# Nanobody mutations at the helical face of a GRAM domain

An aspartate on the target's C-terminal helix lay at the centre of the binding site, between a lysine-bearing stretch of helix and a strand carrying two isoleucines in the contact region. The target was a GRAM domain-containing protein from Nitrososphaerota, possibly represented by a single domain, and the binder was a nanobody (VHH). All structures and effects on binding were computed, and none was measured.

Target sequence: MIEQGKDENIIIQEDCGEDKFGSGYLTLTNQRIIFQKGEARMLTLSKKITEIYLEVSLNKIKTVKTEGLLAKKVVIEVSEESGSKLYKFGVFSPGKWKDVIKDAVKTSSSK

Starting nanobody: DVQLVESGGGLVQPGGSLRLSCAASESIFRDYAMAWYRQGPGEQRELVAVIASSGYTNYADSVKGRFTISRDNAKNMVYLLMSNLRPEDTAVYYCNRLGNGPWGQGTQVTVSS

Predicted complex (target, then binder):
């Protein structure tokens, strides 16, 4: 599992696929979104050598949307040094993920 | 800034029910996800339920089917209806904007066995 920071709380987690990385475990907290190799997270709970495919602070998320006529994926747009990059996750309820990510981003930027 | 006040806790027997309330000092609930957390003795605070601004809800596995989170945006209220309570539900319960900002005093729920 992830190593939680000070005042960090897990909001939602799901096993899913990402277009580039394949199968993994998607976690949203009130501070960041993380995509990890699913199997290894159960065996490496306390170690920094956990295979993290993606770790994005919420303040780097530009947009969140669903993709397709039937909303088949949740898509996040991330600010990176070389420009924006998209990550697409095949989750069970993409609309649920979109709404909760948007809320978390909004709350993290609230003073 | 925003103050959140939890109420509705108490002593209840196993199998009993309680409804917790969360009041905000300001009109903030409409645009934010809200959540209930709980903290038992010597434990970390854990997420119990979340309700998104859209109305989508999610629950910890330990409370699914027993607890219901709801909101009344016009009254700036969030609720947690707890049914079929068990001794392991004993904790101080808190509402919060997904763990951000200051925490209130919480409301104690004690389920005697």
């Amino acid at each position: 599992m992830i190593e939680q920071g000070k005042d960090e709380n897990i909001i939602i987690q799901e096993d899913c696929g990402e277009d580039k990385f394949g199968s993994g475990y998607l976690t949203l907290t009130n501070q960041r979104i993380i995509f990890q190799k699913g199997e290894a997270r159960m065996l490496t709970l306390s170690k920094k050598i956990t295979e993290i495919y993606l770790e994005v602070s919420l303040n780097k998320i530009k947009t969140v949307k669903t993709e397709g006529l039937l909303a088949k994926k949740v898509v996040i747009e991330v600010s990176e040094e070389s420009g924006s990059k998209l990550y697409k996750f095949g989750v069970f309820s993409p609309g649920k993920w979109k709404d909760v990510i948007k809320d978390a981003v909004k709350t993290s930027s609230s003073k | 800034d925003v103050q959140l006040v939890e109420s509705g806790g108490g002593l209840v027997q196993p199998g009993g029910s309680l409804r917790l309330s969360c009041a905000a000092s300001e009109s903030i609930f409409r645009d934010y996800a809200m959540a209930w957390y709980r903290q038992g003795p010597g434990e970390q605070r854990e997420l119990v339920a979340v309700i998104a601004s859209s109305g989508y809800t999610n629950y910890a596995d330990s409370v699914k089917g027993r607890f219901t989170i709801s909101r009344d945006n016009a009254k700036n209220m969030v609720y947690l209806l707890m049914s079929n309570l068990r001794p392991e539900d004993t904790a101080v319960y808190y509402c919060n904007r997904l763990g951000n900002g200051p925490w209130g005093q919480g409301t104690q729920v004690t389920v005697s066995s």

Numbering runs sequentially along each chain and follows no antibody scheme. Each mutant changed one nanobody residue in the best design so far and was compared with that design.

## Tyrosine 32 to histidine

Changing tyrosine 32 to histidine in CDR1 made the modelled interaction weaker. The tyrosine had rested against Lys106 and Thr107 of the target helix, whereas the mutant could not be placed reliably. The smaller, more polar ring may have covered this surface less well.

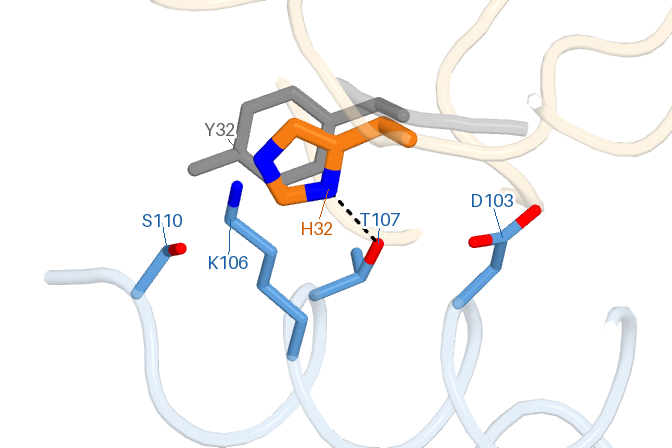
Tyrosine 32 to histidine beside target Asp103, Lys106, Thr107 and Ser110, with the old side chain in gray, the new one in orange and target residues in blue. The close-ups each come from a single predicted structure, whose polar contacts are dashed; the text counts only contacts that most of the models share.

## Aspartate 31 to tryptophan

Computed binding went down when aspartate 31 in CDR1 was changed to tryptophan. The aspartate's backbone had hydrogen-bonded to target Lys106, and no dependable complex emerged for the mutant. A bulky, neutral ring was probably a poorer neighbour for the lysine than a carboxylate.

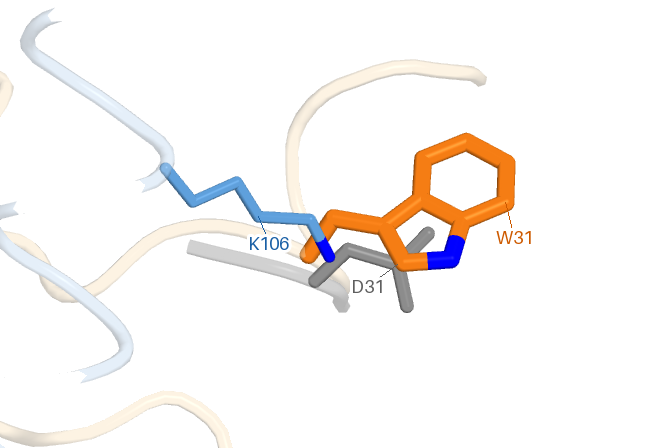
Aspartate 31 to tryptophan near target Lys106, overlaid on the earlier design's pose.

## Asparagine 100 to arginine

With asparagine 100 to arginine in CDR3, the modelled interface improved. Both side chains lay against target Thr107, so the contacts alone did not explain the gain. Arginine's length and hydrogen-bond donors may have suited the exposed oxygens at the end of the helix. Arg100 was carried forward.

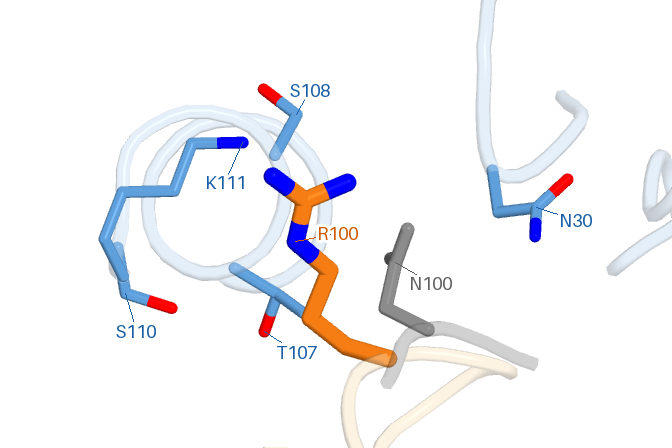
Asparagine 100 to arginine among target Asn30, Thr107, Ser108, Ser110 and Lys111.

## Leucine 98 to isoleucine

Leucine 98 to isoleucine, also in CDR3, made the modelled interaction much weaker. Leucine had nestled against target Ile11 and Ala104 while its backbone hydrogen-bonded to target Asn30. The mutant's position on the target was uncertain. Because the two residues are isomers, shape was the likely cause: isoleucine branches next to the backbone and may have disturbed both packing and loop geometry.

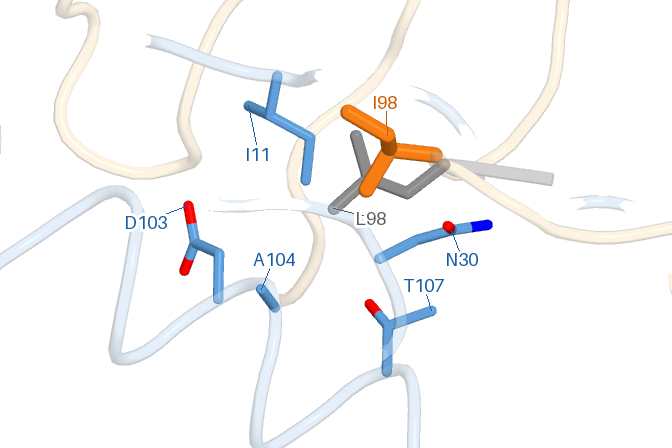
Leucine 98 to isoleucine, overlaid on the earlier pose with target Ile11, Asn30, Asp103, Ala104 and Thr107.

## Tyrosine 32 to histidine alongside Arg100

Tyrosine 32 to histidine was repeated with Arg100 present, and computed binding went down. This time histidine kept the tyrosine's contacts with target Lys106 and Thr107 and added a hydrogen bond to the threonine. Nanobody Asp31 exchanged its backbone hydrogen bond to target Lys106 for packing and a salt bridge. However, nanobody Asn58 lost contact with target Ile12, and nanobody Arg97 lost its hydrogen bond to target Ser110. The local gains apparently did not offset the smaller ring and these losses.

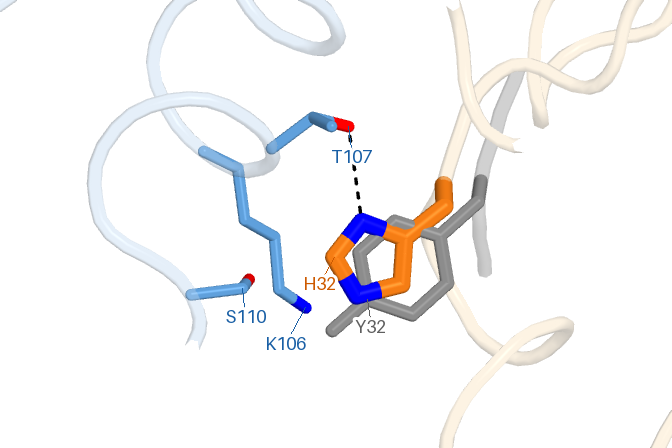
Tyrosine 32 to histidine beside target Lys106, Thr107 and Ser110.

## Alanine 33 to arginine

The modelled interface deteriorated sharply with alanine 33 to arginine in CDR1. Alanine's methyl group had touched target Asp103, but the mutant yielded no credible binding arrangement. Although arginine can pair with aspartate, its long, charged side chain probably did not fit between helix and strand.

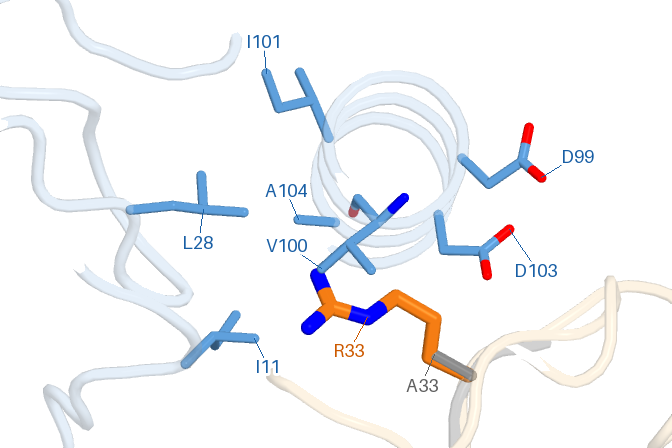
Alanine 33 to arginine, overlaid on the earlier pose among target Ile11, Leu28, Asp99, Val100, Ile101, Asp103 and Ala104.

## Alanine 33 to histidine

Alanine 33 to histidine sent computed binding far down. The small contact with target Asp103 gave way to a complex that could not be modelled with confidence. A rigid, polar ring may have been hard to accommodate in this partly nonpolar space.

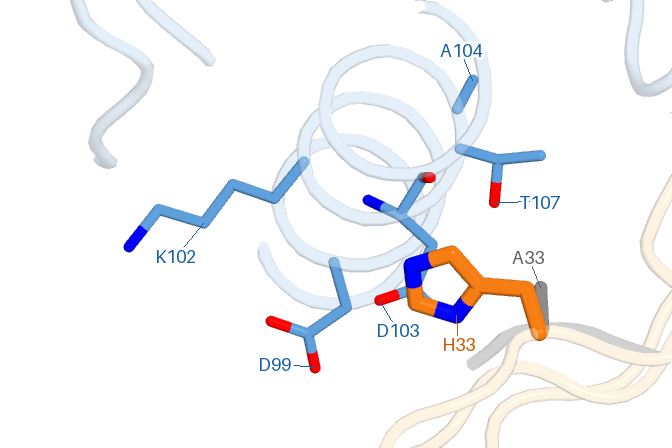
Alanine 33 to histidine, overlaid on the earlier pose near target Asp99, Lys102, Asp103, Ala104 and Thr107.

## Alanine 33 to isoleucine

The modelled interaction became stronger with alanine 33 to isoleucine. Where alanine had reached only target Asp103, isoleucine also met Ile11 and Ala104, and its backbone hydrogen-bonded to Thr107. A compact aliphatic side chain seemed to fill the gap between strand and helix.

The surrounding contacts shifted too. Nanobody framework residues Tyr37 and Leu47 gained a hydrogen bond and a packing contact, respectively, with target Asn9, and nanobody Tyr56 gained a hydrogen bond to the backbone of target Ile11. Hydrogen bonds from nanobody Asp31 and Ser54 to the helix were lost, as was the contact of Tyr56 with target Gly95. Ile33 joined Arg100 in the best design so far.

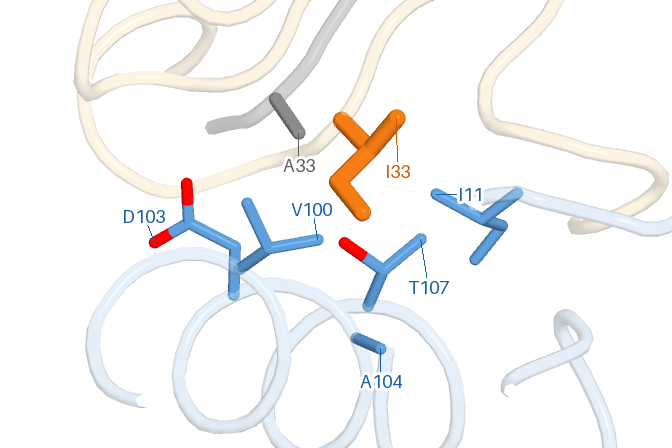
Alanine 33 to isoleucine among target Ile11, Val100, Asp103, Ala104 and Thr107.

## Glycine 101 to alanine

After glycine 101 to alanine in CDR3, the modelled interface deteriorated markedly. Glycine had only grazed target Lys111, and alanine made no lasting contact. The neighbouring nanobody Arg100 stopped packing against target Thr107 and Ser108, although it gained hydrogen bonds to Ser110 and the backbones of Thr107 and Lys111. Glycine's flexibility may have allowed the loop to seat the arginine against the helix.

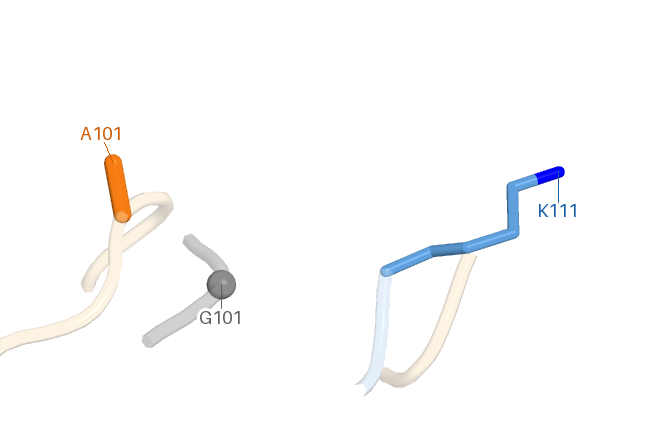
Glycine 101 to alanine near target Lys111.

## Arginine 100 to serine

Arginine 100 to serine made the modelled interaction weaker. Arginine had by then packed against target Thr107 and Ser108 and hydrogen-bonded to the Ser108 backbone. Serine merely brushed Thr107, Ser110 and Lys111, and nanobody Arg97 lost its hydrogen bond to the target Lys111 backbone. Serine was presumably too short to hold the end of the helix.

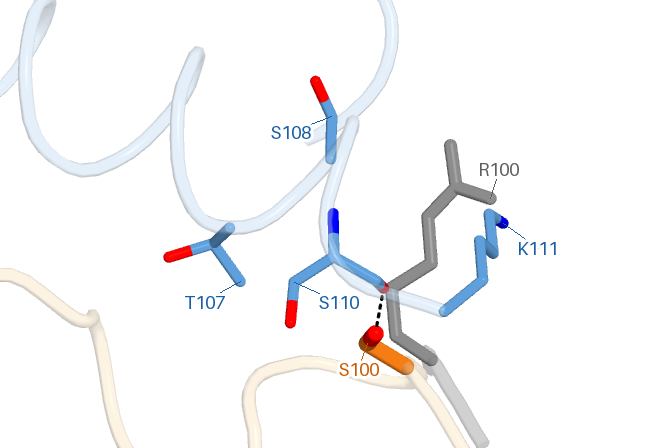
Arginine 100 to serine beside target Thr107, Ser108, Ser110 and Lys111.

## Tyrosine 56 to glycine

Computed binding went down steeply with tyrosine 56 to glycine in CDR2. Tyrosine had spanned target Ile12, Lys96 and Val100 while hydrogen-bonding to the Ile11 backbone. No reliable pose remained without it, suggesting that the ring was an anchor across strand and helix.

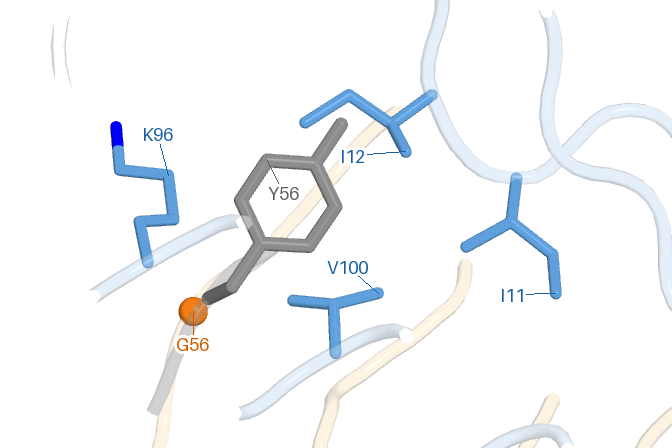
Tyrosine 56 to glycine, overlaid on the earlier pose with target Ile11, Ile12, Lys96 and Val100.

## Tyrosine 56 to aspartate

Tyrosine 56 to aspartate left the modelled interaction much weaker, and the mutant's placement was unresolved. A carboxylate could in principle pair with target Lys96, but it probably could neither cover Ile12 and Val100 nor reach the Ile11 backbone as tyrosine had.

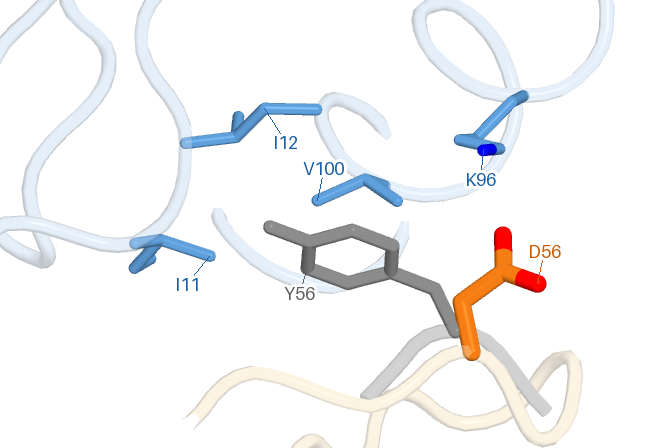
Tyrosine 56 to aspartate, overlaid on the earlier pose with target Ile11, Ile12, Lys96 and Val100.

## Serine 53 to methionine

The modelled interface deteriorated greatly when serine 53 in CDR2 was changed to methionine. Serine had held target Asp103 through both backbone and side-chain hydrogen bonds, whereas the mutant gave no trustworthy complex. Methionine lacks the hydroxyl, and its bulk may also have pushed the backbone away.

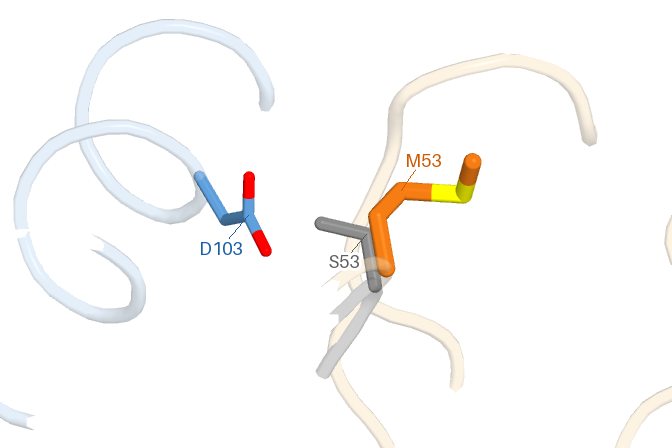
Serine 53 to methionine beside target Asp103.

## Serine 53 to arginine

With serine 53 to arginine, computed binding went down by a wide margin. The paired hydrogen bonds to target Asp103 were replaced by an uncertain pose, despite the complementary charge. Together with the methionine mutant, this suggested a need for a small donor at close range.

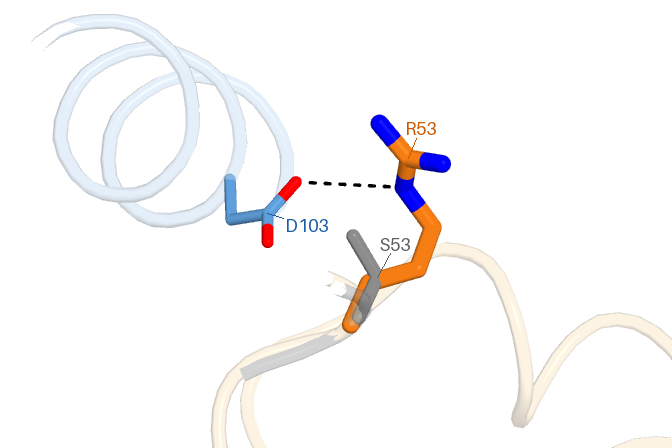
Serine 53 to arginine beside target Asp103.

## Arginine 100 to glutamate

Arginine 100 to glutamate made the modelled interaction far weaker. In place of arginine's contacts with target Thr107 and Ser108, no convincing arrangement was found. Glutamate cannot donate a hydrogen bond to a backbone carbonyl, and its negative charge was probably unfavourable at the C-terminal end of a helix.

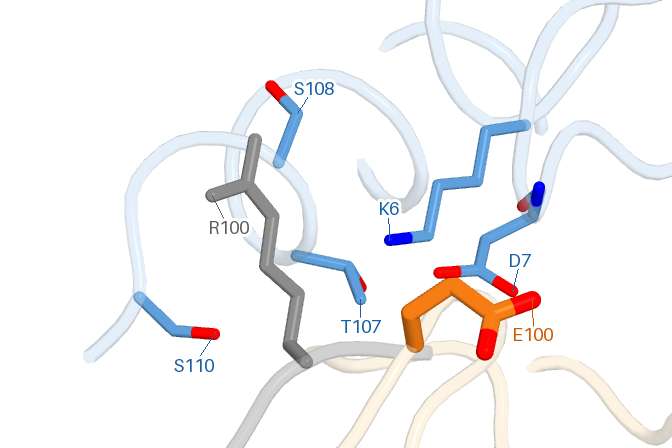
Arginine 100 to glutamate, overlaid on the earlier pose with target Lys6, Asp7, Thr107, Ser108 and Ser110.

## Aspartate 31 to glutamate

Computed binding was essentially unchanged by aspartate 31 to glutamate. In this background aspartate only skimmed target Asp103, Lys106 and Thr107, while the longer glutamate settled against Lys106. Either acid seemed acceptable at this edge of the site, and Asp31 was retained.

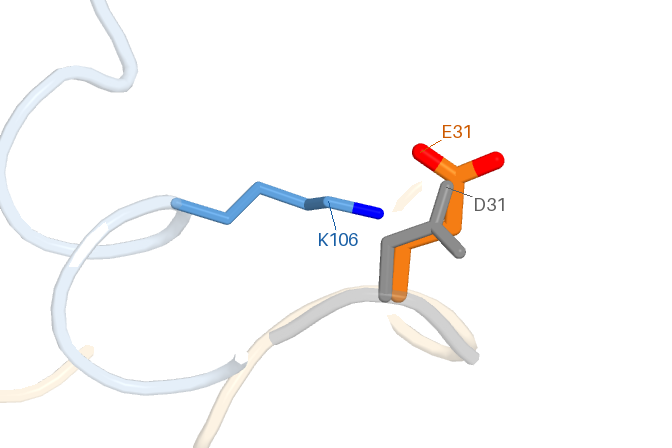
Aspartate 31 to glutamate near target Lys106.

## Isoleucine 33 to phenylalanine

Isoleucine 33 to phenylalanine caused the modelled interface to deteriorate severely. Phenylalanine kept the contacts with target Ile11, Asp103 and Ala104 and the backbone hydrogen bond to Thr107, and it also reached Val100. These contacts did not account for the decline. Crowding by the larger ring was plausible, given the arginine and histidine results here.

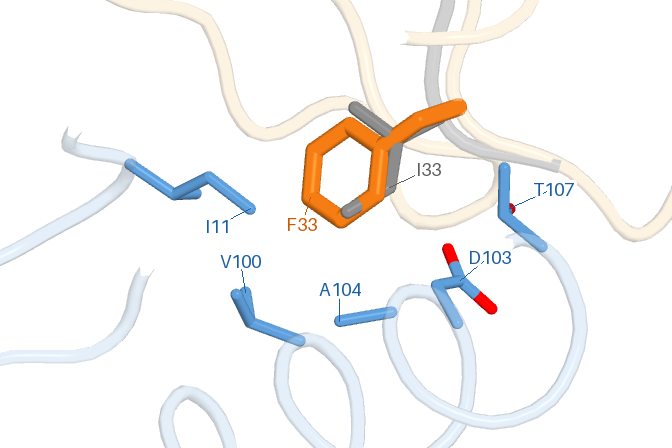
Isoleucine 33 to phenylalanine among target Ile11, Val100, Asp103, Ala104 and Thr107.

## Serine 54 to lysine

Serine 54 to lysine in CDR2 made the modelled interaction stronger. Both residues lay against target Asp99, and no salt bridge appeared. General attraction to the acidic side chain may have helped, though the contacts did not establish this. Lys54 was kept.

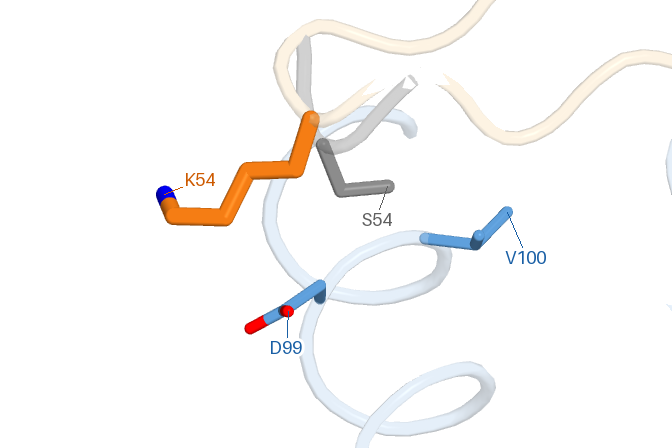
Serine 54 to lysine near target Asp99 and Val100.

## Final design and preferences of the site

The best design overall combined alanine 33 to isoleucine, serine 54 to lysine and asparagine 100 to arginine. Its interface was predicted with confidence, and its computed binding was far above that of the starting nanobody.

Final nanobody: DVQLVESGGGLVQPGGSLRLSCAASESIFRDYIMAWYRQGPGEQRELVAVIASKGYTNYADSVKGRFTISRDNAKNMVYLLMSNLRPEDTAVYYCNRLGRGPWGQGTQVTVSS

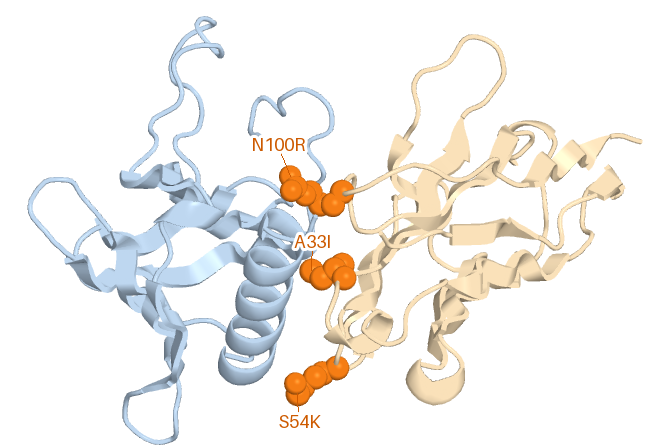
The final complex, with the target in pale blue, the nanobody in pale orange and the side chains that differ from the start as orange spheres.

The predictions favoured closely fitted nonpolar packing between the target's strand and helix. Nanobody position 33 preferred a medium aliphatic side chain against target Ile11 and Ala104, position 98 preferred leucine beside target Ile11 and Asn30, and position 56 preferred tyrosine across target Ile12, Lys96 and Val100.

Around this core, the models favoured a small hydrogen-bond donor, nanobody Ser53, at target Asp103. They also favoured Lys54 beside target Asp99, and Arg100, followed by a flexible Gly101, at the end of the target helix. Near target Lys106, they preferred tyrosine at nanobody position 32 and accepted either acid at 31.

The predictions argued against arginine or rings at nanobody position 33, long side chains at 53, loss of the ring at 56, isoleucine at 98, short or acidic residues at 100 and alanine at 101. Tryptophan at 31 and histidine at 32 carried smaller predicted penalties.